# Nanobody substitutions at a basic patch of Tubby C 2

A lone phenylalanine sat in a loop of this site on Tubby C 2, a Staphylococcaceae protein, with a methionine nearby and many arginines and lysines around it. The binder was a 120-residue nanobody. All structures and outcomes here were computed, so every statement about binding is a prediction and not a measurement.

Target sequence, possibly a single domain: MRHYYWELDKRHNKRNVYITDEADNRIGEVKLSNEAGFDEKNSYTFTFKDNDTYFLGLKKRRFKDMNVARYRMIFRGEKFKLRERKIHNIMNFRVDGIINETLYVFKENATGVVEMIKNNTIIGRITDDEIVLNDNAERYEISVLIMMYFMFKLYKREDIPLKKYL

Starting nanobody: EVQLVESGGGLVQPGGSLRLSCAASGFTFDDYSMAWFRQAPGKEREFVAESVRGEEPNYGASVVGRFTMSRDDSKNTVYLQMNSLRAEDTAVYYCAALDWDDDDPNKDYWGQGTLVTVSS

Here is the predicted structure of the unmutated complex.
């Protein structure tokens, strides 16, 4: 398992959200993104140090009062669809989607931790304190877990201290 | 030719019940969110209910607990069971097949509507 951490850069009145590895090396940065058809307050990019960029956005509602959240993951010119699942008697955050022909599930576990599940196997988890992924996680898997955490916080209607820096 | 045909509308007393049906022809439900909307005179179209295969139906706040949506994929038909009807439920009810994936209104299908009147 590889561990990653949230880092805030406050120098020179800049406010940036970075992700660091166990050796305190920055691997990339989270930013808000304003794309047509997406909610400008809940759409993000994650950009690695080499400028490889991944987008996760919350779709604007098609119809007033339809409240099922829909998301799009976009990278390398391809779009992937994720959506909230409303399963009877489950009151926890759950988002399902197919990215590169693989099924991913993001769900809150019994302790309130968001887990990333790839084909029925837990491959990562994320909290306010750390991000944990399998050693062989793809860049898009790292990116989507990080950005999905903001979607989880939106679902919980919780303020994220990190979001104030975006 | 794709058609959605609603039926079951009519006049009903407050507190009564009606069941609406929407039969689809020329396509199958597999890739669509099937939904009910309603529009009262002078008001905006209002979301009532939606059904996606394999998921629990989703309801608008004004009807939750009183209306039940169901589907019969073998008959290519969706239903709206409306109970505890109120005067404010008076509207034209529309069946829709919505393109959930691309959000393209040109890929949506709409029925012609069926009138429900709730009156003493």

Numbering runs sequentially along each chain, without an antibody scheme. In the starting model, the binder's framework aromatics Phe37, Phe47 and Trp110 lay against the target loop carrying Phe63 and Met66. CDR2 faced target residues Arg83 to His88, and the acidic CDR3 reached target Lys59, Arg62, Arg70 and Lys81. Each variant was compared with the parent sequence, the best design up to that point, and only improvements were carried forward.

## L98R + D108Q

In CDR3, Leu98 rested against target Phe63 and Met66, and Asp108 formed a salt bridge with target Arg62. The variant was predicted to bind far more loosely than the parent sequence. No reliable pose emerged. Adding a positive charge and removing a negative one probably suited this basic surface poorly, though the two effects could not be separated.

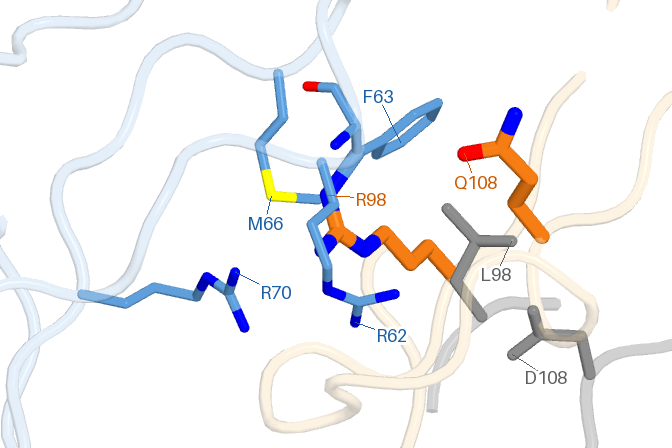
L98R + D108Q near target Arg62, Phe63, Met66 and Arg70, with old side chains gray, new ones orange and target residues blue. Throughout, dashed lines are the polar contacts of just the one model drawn; the text follows the consensus of the predictions, so the two can differ.

## E55D

Glu55 in CDR2 formed salt bridges with target Arg83 and Arg85. Against the target, E55D made for a better predicted binder and was kept. Asp55 held both bridges, added contact with target Lys86 and hydrogen-bonded to its backbone. Being one methylene shorter apparently placed the carboxylate better against this loop.

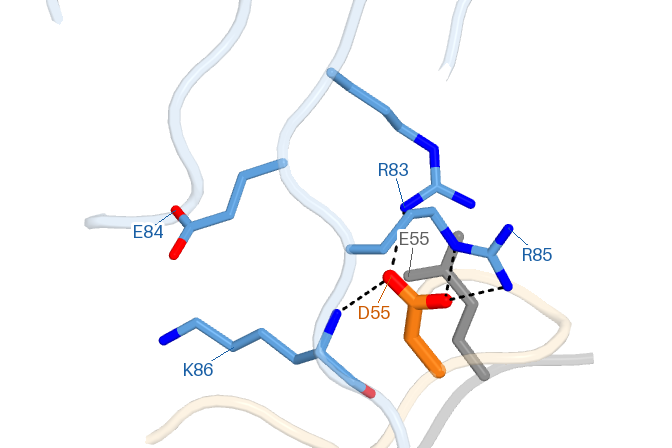
E55D beside target Arg83, Glu84, Arg85 and Lys86.

## G54S + N58P

In CDR2, the Gly54 backbone hydrogen-bonded to target Arg85, and Asn58 to target Lys86. Under this variant, the modelled interaction was disfavoured. Ser54 only grazed Arg85, Pro58 leaned on target Val68, and the binder's Asp55 lost its hold on Lys86. Either substitution could have restricted the backbone and upset these bonds.

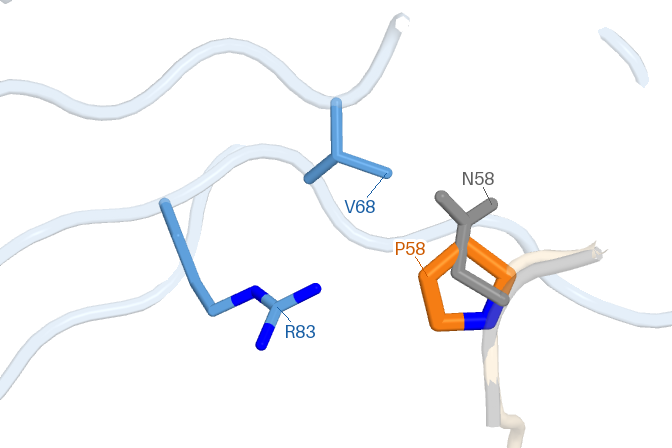
N58P near target Val68 and Arg83, with the old binder laid onto the new pose.

## V52F

Val52 in CDR2 touched target Arg83. The variant was predicted to bind more tightly and became the parent sequence. Phe52 also lay against Arg83, which traded its salt bridge with the binder's Asp55 for one with Glu50 and a hydrogen bond from Ser33. An aromatic face suits arginine's flat guanidinium group and may have helped position it.

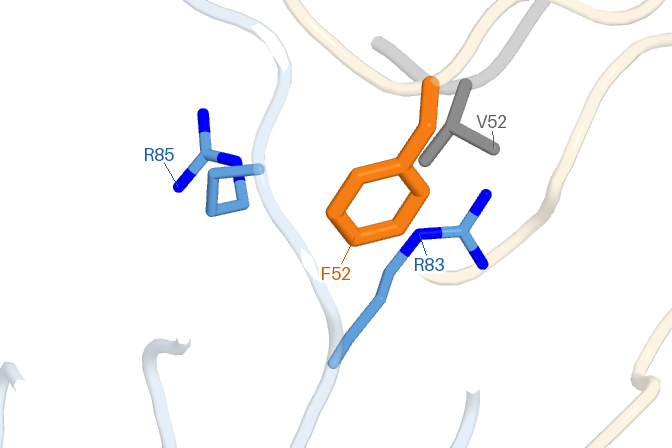
V52F beside target Arg83 and Arg85.

## N106D

Asn106 in CDR3 had no lasting contact with the target. N106D left predicted binding about unchanged and was not kept. Asp106 found no partner either. Elsewhere, CDR3 gained salt bridges to target Arg70 and Arg72 but gave up other contacts, so extra negative charge alone seemed insufficient.

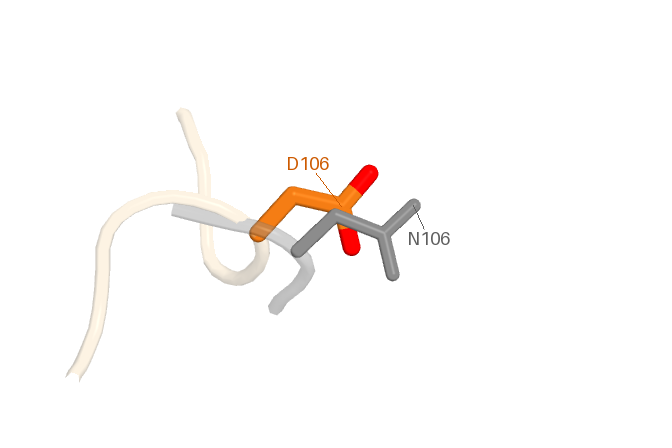
N106D, with no target residue near enough to be drawn.

## F52D + N58K

Phe52 lay against target Arg83, while Asn58 touched target Val68 and hydrogen-bonded to Lys86. The interaction was predicted to be strongly disfavoured. Asp52 formed a salt bridge with Arg83, but the binder's Ser33 and Glu50 lost that arginine. Lys58 paired with target Glu84 while sitting close to the like-charged Lys86. The new ion pairs apparently could not offset the missing ring, the repulsion, or both.

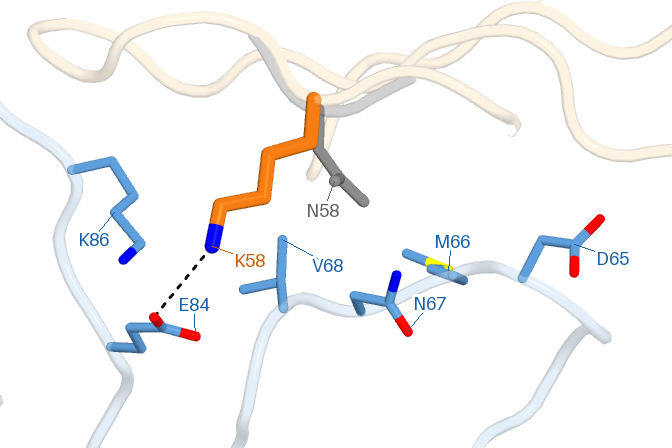
N58K among target Asp65, Met66, Val68, Glu84 and Lys86.

## N58S

Asn58 again started with its contacts to target Val68 and Lys86. Predicted binding was on par with the parent sequence, which stayed in place. The smaller Ser58 only brushed both residues, suggesting that the asparagine's hydrogen bond contributed little overall.

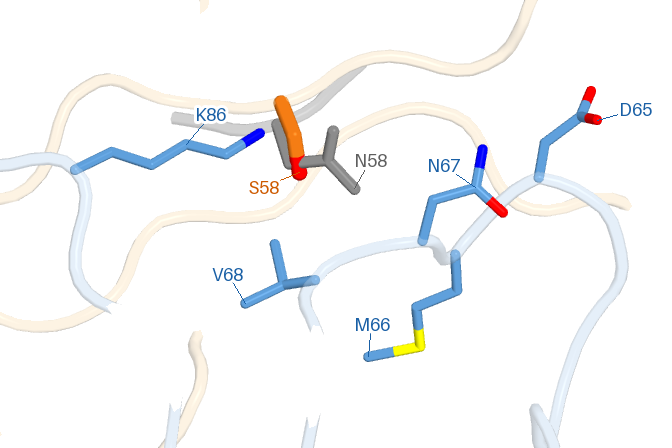
N58S near target Asp65, Met66, Val68 and Lys86.

## F52E + D99E

Phe52 covered target Arg83, and Asp99 in CDR3 scarcely reached target Arg62. Together the substitutions made for a much worse predicted binder. Glu52 bridged to Arg83 and Glu99 stayed peripheral, while the binder's Asp55 and Glu56 each lost a contact with target Lys86. As with Asp52, an acid seemed a poor exchange for the ring, although neither was tested alone.

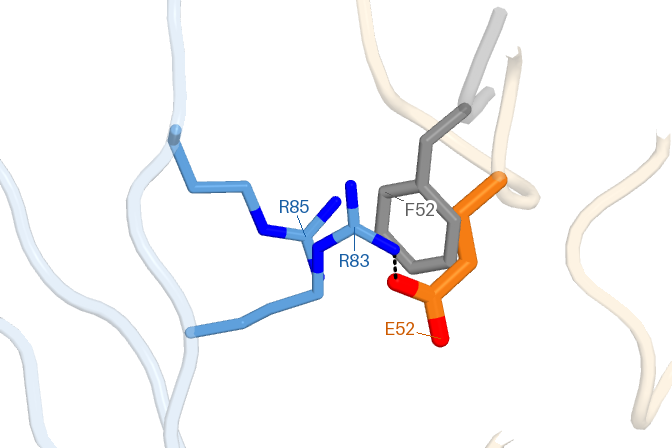
F52E beside target Arg83 and Arg85.

## N58T + D99N

Asn58 contacted target Val68 and Lys86, and Asp99 lay at the edge of target Arg62. The modelled interaction was favoured, and both substitutions were carried forward. Thr58 nestled against Val68 and Lys86, while Asn99 remained marginal. Threonine's methyl group may have filled space that serine could not, but removing a poorly paired charge at position 99 could also have helped.

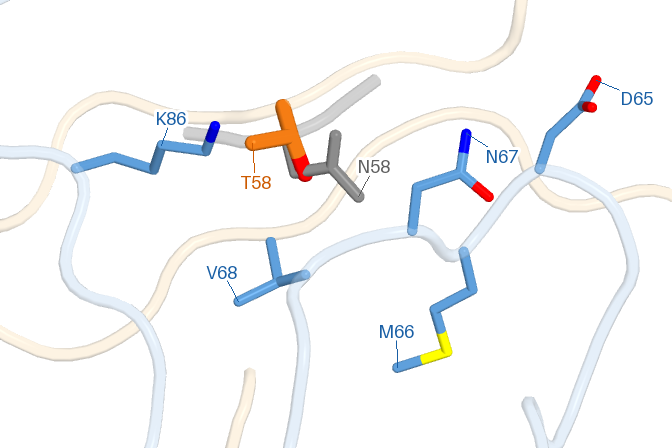
N58T near target Asp65, Met66, Val68 and Lys86.

## E56N

Glu56 in CDR2 shared a backbone-to-backbone hydrogen bond with target Lys86 and also hydrogen-bonded to target His88. The variant was predicted to bind about as well as the parent sequence and was not adopted. Asn56 kept the Lys86 bond and reached the His88 backbone, so the negative charge appeared dispensable here.

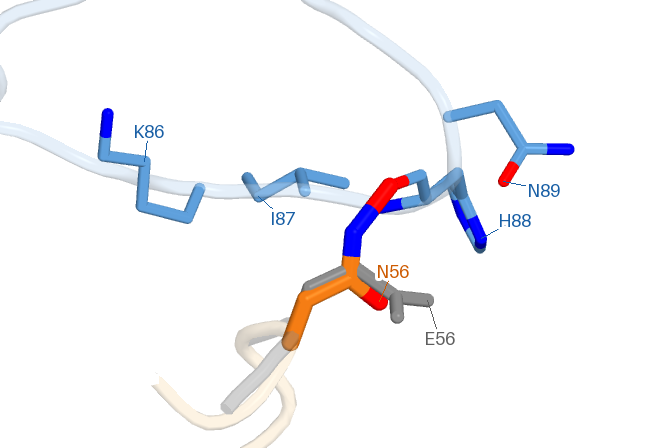
E56N beside target Lys86, Ile87, His88 and Asn89.

## L98T

Leu98 rested against target Met66 in the parent sequence. L98T made for a worse predicted binder. Thr98 no longer reached Met66 and only skimmed target Arg62. The shorter, more polar side chain probably covered the hydrophobic patch less well.

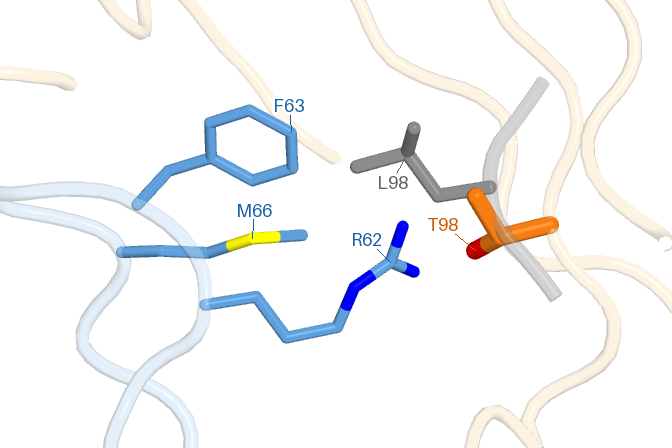
L98T near target Arg62, Phe63 and Met66.

## L98D

The same leucine, in contact with target Met66, was replaced by aspartate. The interaction was predicted to be disfavoured. Asp98 and the binder's Glu50 both gained salt bridges to target Arg70, but neither position touched Met66 any longer. As with threonine, lost nonpolar contact was a likely cost, and the new ion pairs did not repay it.

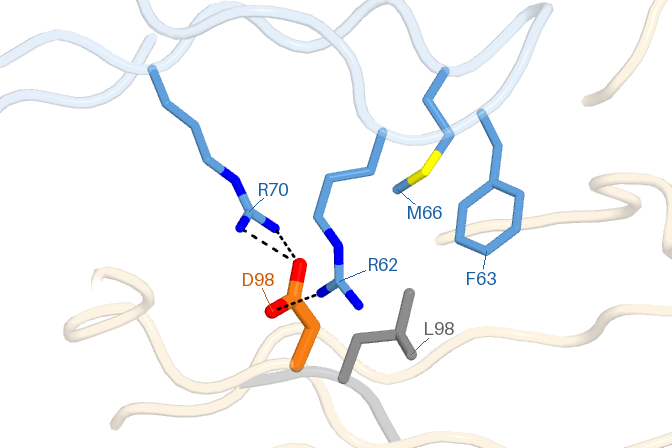
L98D near target Arg62, Phe63, Met66 and Arg70.

## D102E + D108Y

In CDR3, Asp102 hardly touched target Arg62, while Asp108 formed a salt bridge with it. The variant was predicted to bind more tightly and became the parent sequence. Tyr108 and the backbones of Glu102 and Trp100 now hydrogen-bonded to Arg62, and the binder's Asp101 gained a backbone bond to target Lys59. Leu98 lost its contact with target Met66. A better-seated CDR3 may have outweighed the losses, but neither substitution could be credited alone.

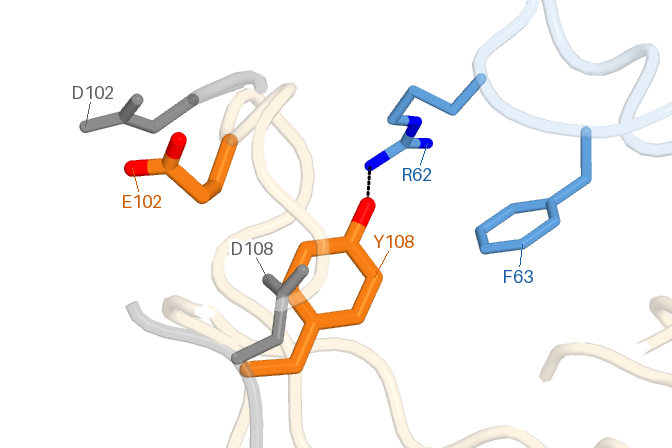
D102E + D108Y near target Arg62 and Phe63.

## D55T + N99D

Asp55 bridged target Arg83 and Arg85 and hydrogen-bonded to the target's Lys86 backbone, while Asn99 grazed target Arg62 and Lys81. The pair made for a much worse predicted binder. Thr55 retained only nonpolar contact with Arg85, and Asp99 gained a backbone bond to Arg62. Losing the carboxylate at position 55 was the likelier cause, although the reversal at position 99 may have contributed.

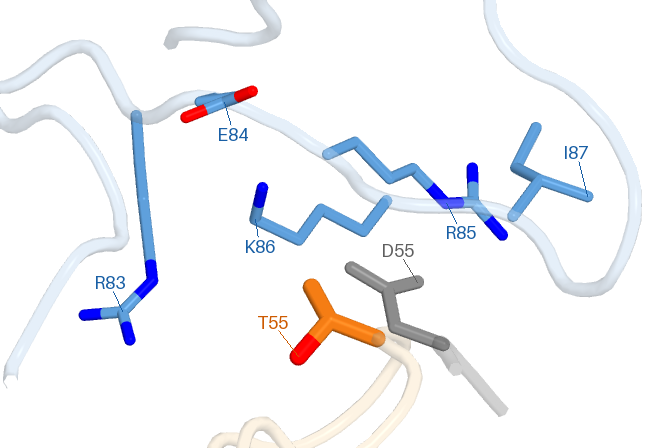
D55T beside target Arg83, Arg85, Lys86 and Ile87.

## F52V + E56P

Phe52 now lay against target Arg83 and Arg85, and Glu56 hydrogen-bonded to target Lys86 and His88. Under this variant, the modelled interaction was disfavoured. Val52 touched only Arg83, which lost its bridge to the binder's Glu50. Pro56 contacted target Lys86 and Ile87 without those hydrogen bonds. The smaller side chain at 52 and proline's lack of a backbone NH were both plausible costs.

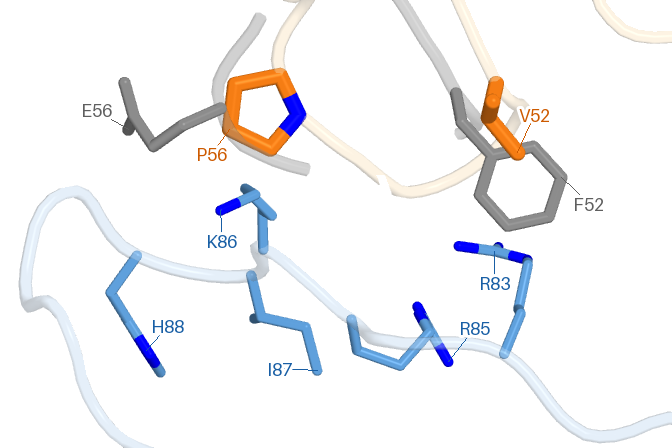
F52V + E56P near target Arg83, Arg85, Lys86, Ile87 and His88.

## W100F + D101R

In CDR3, Trp100 lay against target Arg70, Lys81, Leu82 and Arg83, and Asp101 formed salt bridges with target Lys59, Arg70 and Arg72. Predicted binding was far looser than for the parent sequence. The model settled on no dependable pose. An arginine facing that positive cluster would probably be repelled, and the smaller ring may have added to the loss.

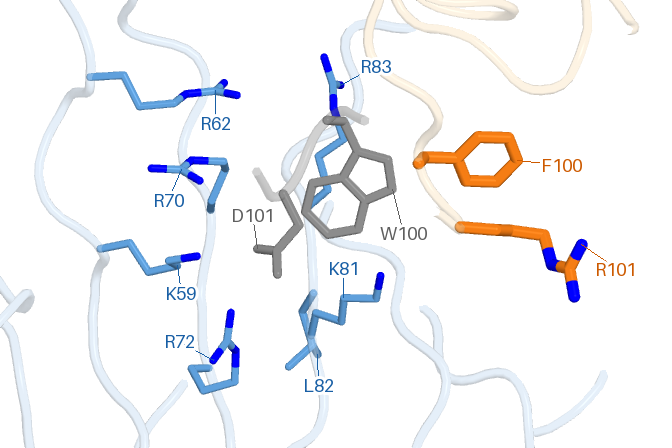
W100F + D101R laid onto the earlier design's pose, among target Lys59, Arg62, Arg70, Arg72, Lys81, Leu82 and Arg83.

## D55W

Asp55 linked target Arg83, Arg85 and the Lys86 backbone. D55W made for a much worse predicted binder. The pose shifted, leaving Trp55 against Arg83 and moving the binder's Phe52 off both arginines onto target Lys81. A bulky, neutral ring apparently could not replace the compact acid.

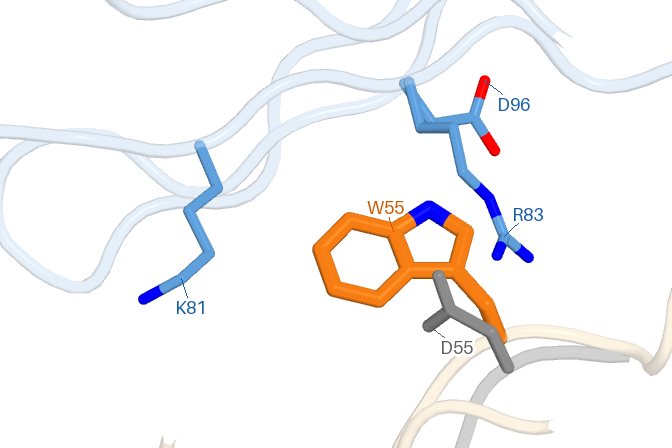
D55W near target Lys81, Arg83 and Asp96, with the old binder laid onto the new pose.

## D55E + E102D

Asp55 held target Arg83, Arg85 and Lys86, and the Glu102 backbone hydrogen-bonded to target Arg62. The interaction was predicted to be strongly disfavoured. Glu55 kept the salt bridges but lost the bond to the Lys86 backbone. Asp102 only brushed target Arg62 and Arg70, and the binder's Trp100 lost contacts with both. Net charge was unchanged, which pointed to side-chain length, though the contacts did not fully explain so large a drop.

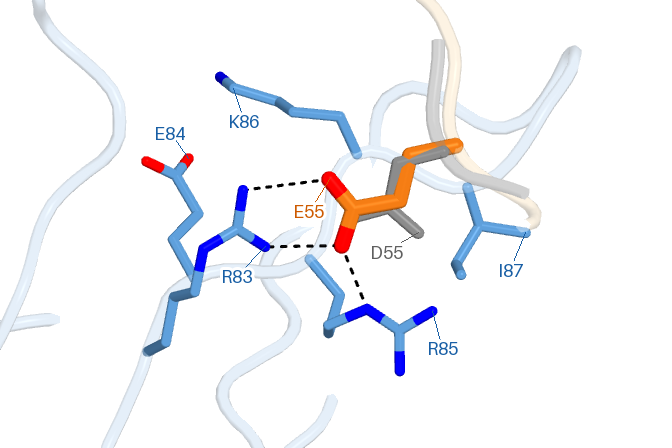
D55E beside target Arg83, Arg85, Lys86 and Ile87.

## The final design

The best design carried V52F + E55D + N58T + D99N + D102E + D108Y. It was predicted to bind far better than the start, with a confidently modelled interface.

Final nanobody: EVQLVESGGGLVQPGGSLRLSCAASGFTFDDYSMAWFRQAPGKEREFVAESFRGDEPTYGASVVGRFTMSRDDSKNTVYLQMNSLRAEDTAVYYCAALNWDEDDPNKYYWGQGTLVTVSS

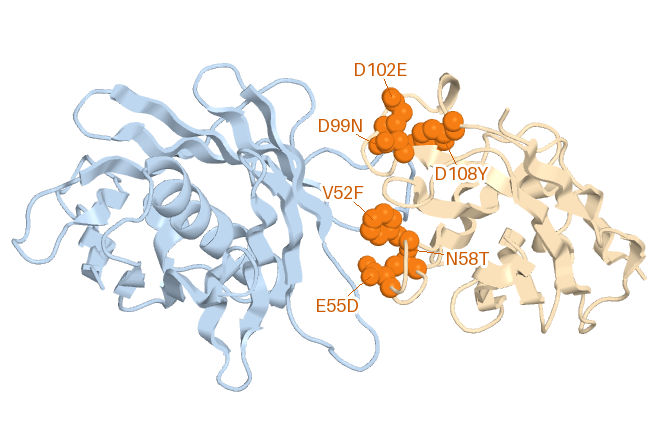
The final complex, with the target pale blue, the binder pale orange and side chains that differ from the start as orange spheres.

## What this target wants from a binder

The predictions favoured well-placed acids with aromatic support. In CDR2, that meant aspartate at position 55 to engage target Arg83, Arg85 and the Lys86 backbone, with phenylalanine at 52 against the arginines. Both preferences were supported by single substitutions. Binder position 56 accepted glutamate or asparagine, each keeping the backbone bond to Lys86. Position 58 tolerated small polar residues, with threonine favoured in combination with Asn99.

In CDR3, Trp100 lay across the target's strands, and Asp101 and Asp103 met the cluster of target Lys59, Arg70 and Arg72, though none was tested alone. Glu102 and Tyr108 were favoured as a pair around target Arg62. Framework Phe37 and Phe47 covered the target's Phe63–Met66 loop. Leucine was preferred at binder position 98, even though its direct contact had faded in the final model.

The predictions argued against threonine or aspartate at 98, and against bulk or loss of charge at 55. Variants that added positive charge at 58, 98 or 101, proline at 56 or 58, or an acid at 52 also fared worse, always alongside a second substitution. Even on this basic surface, a new salt bridge did not reliably improve predicted binding when it displaced nonpolar contact.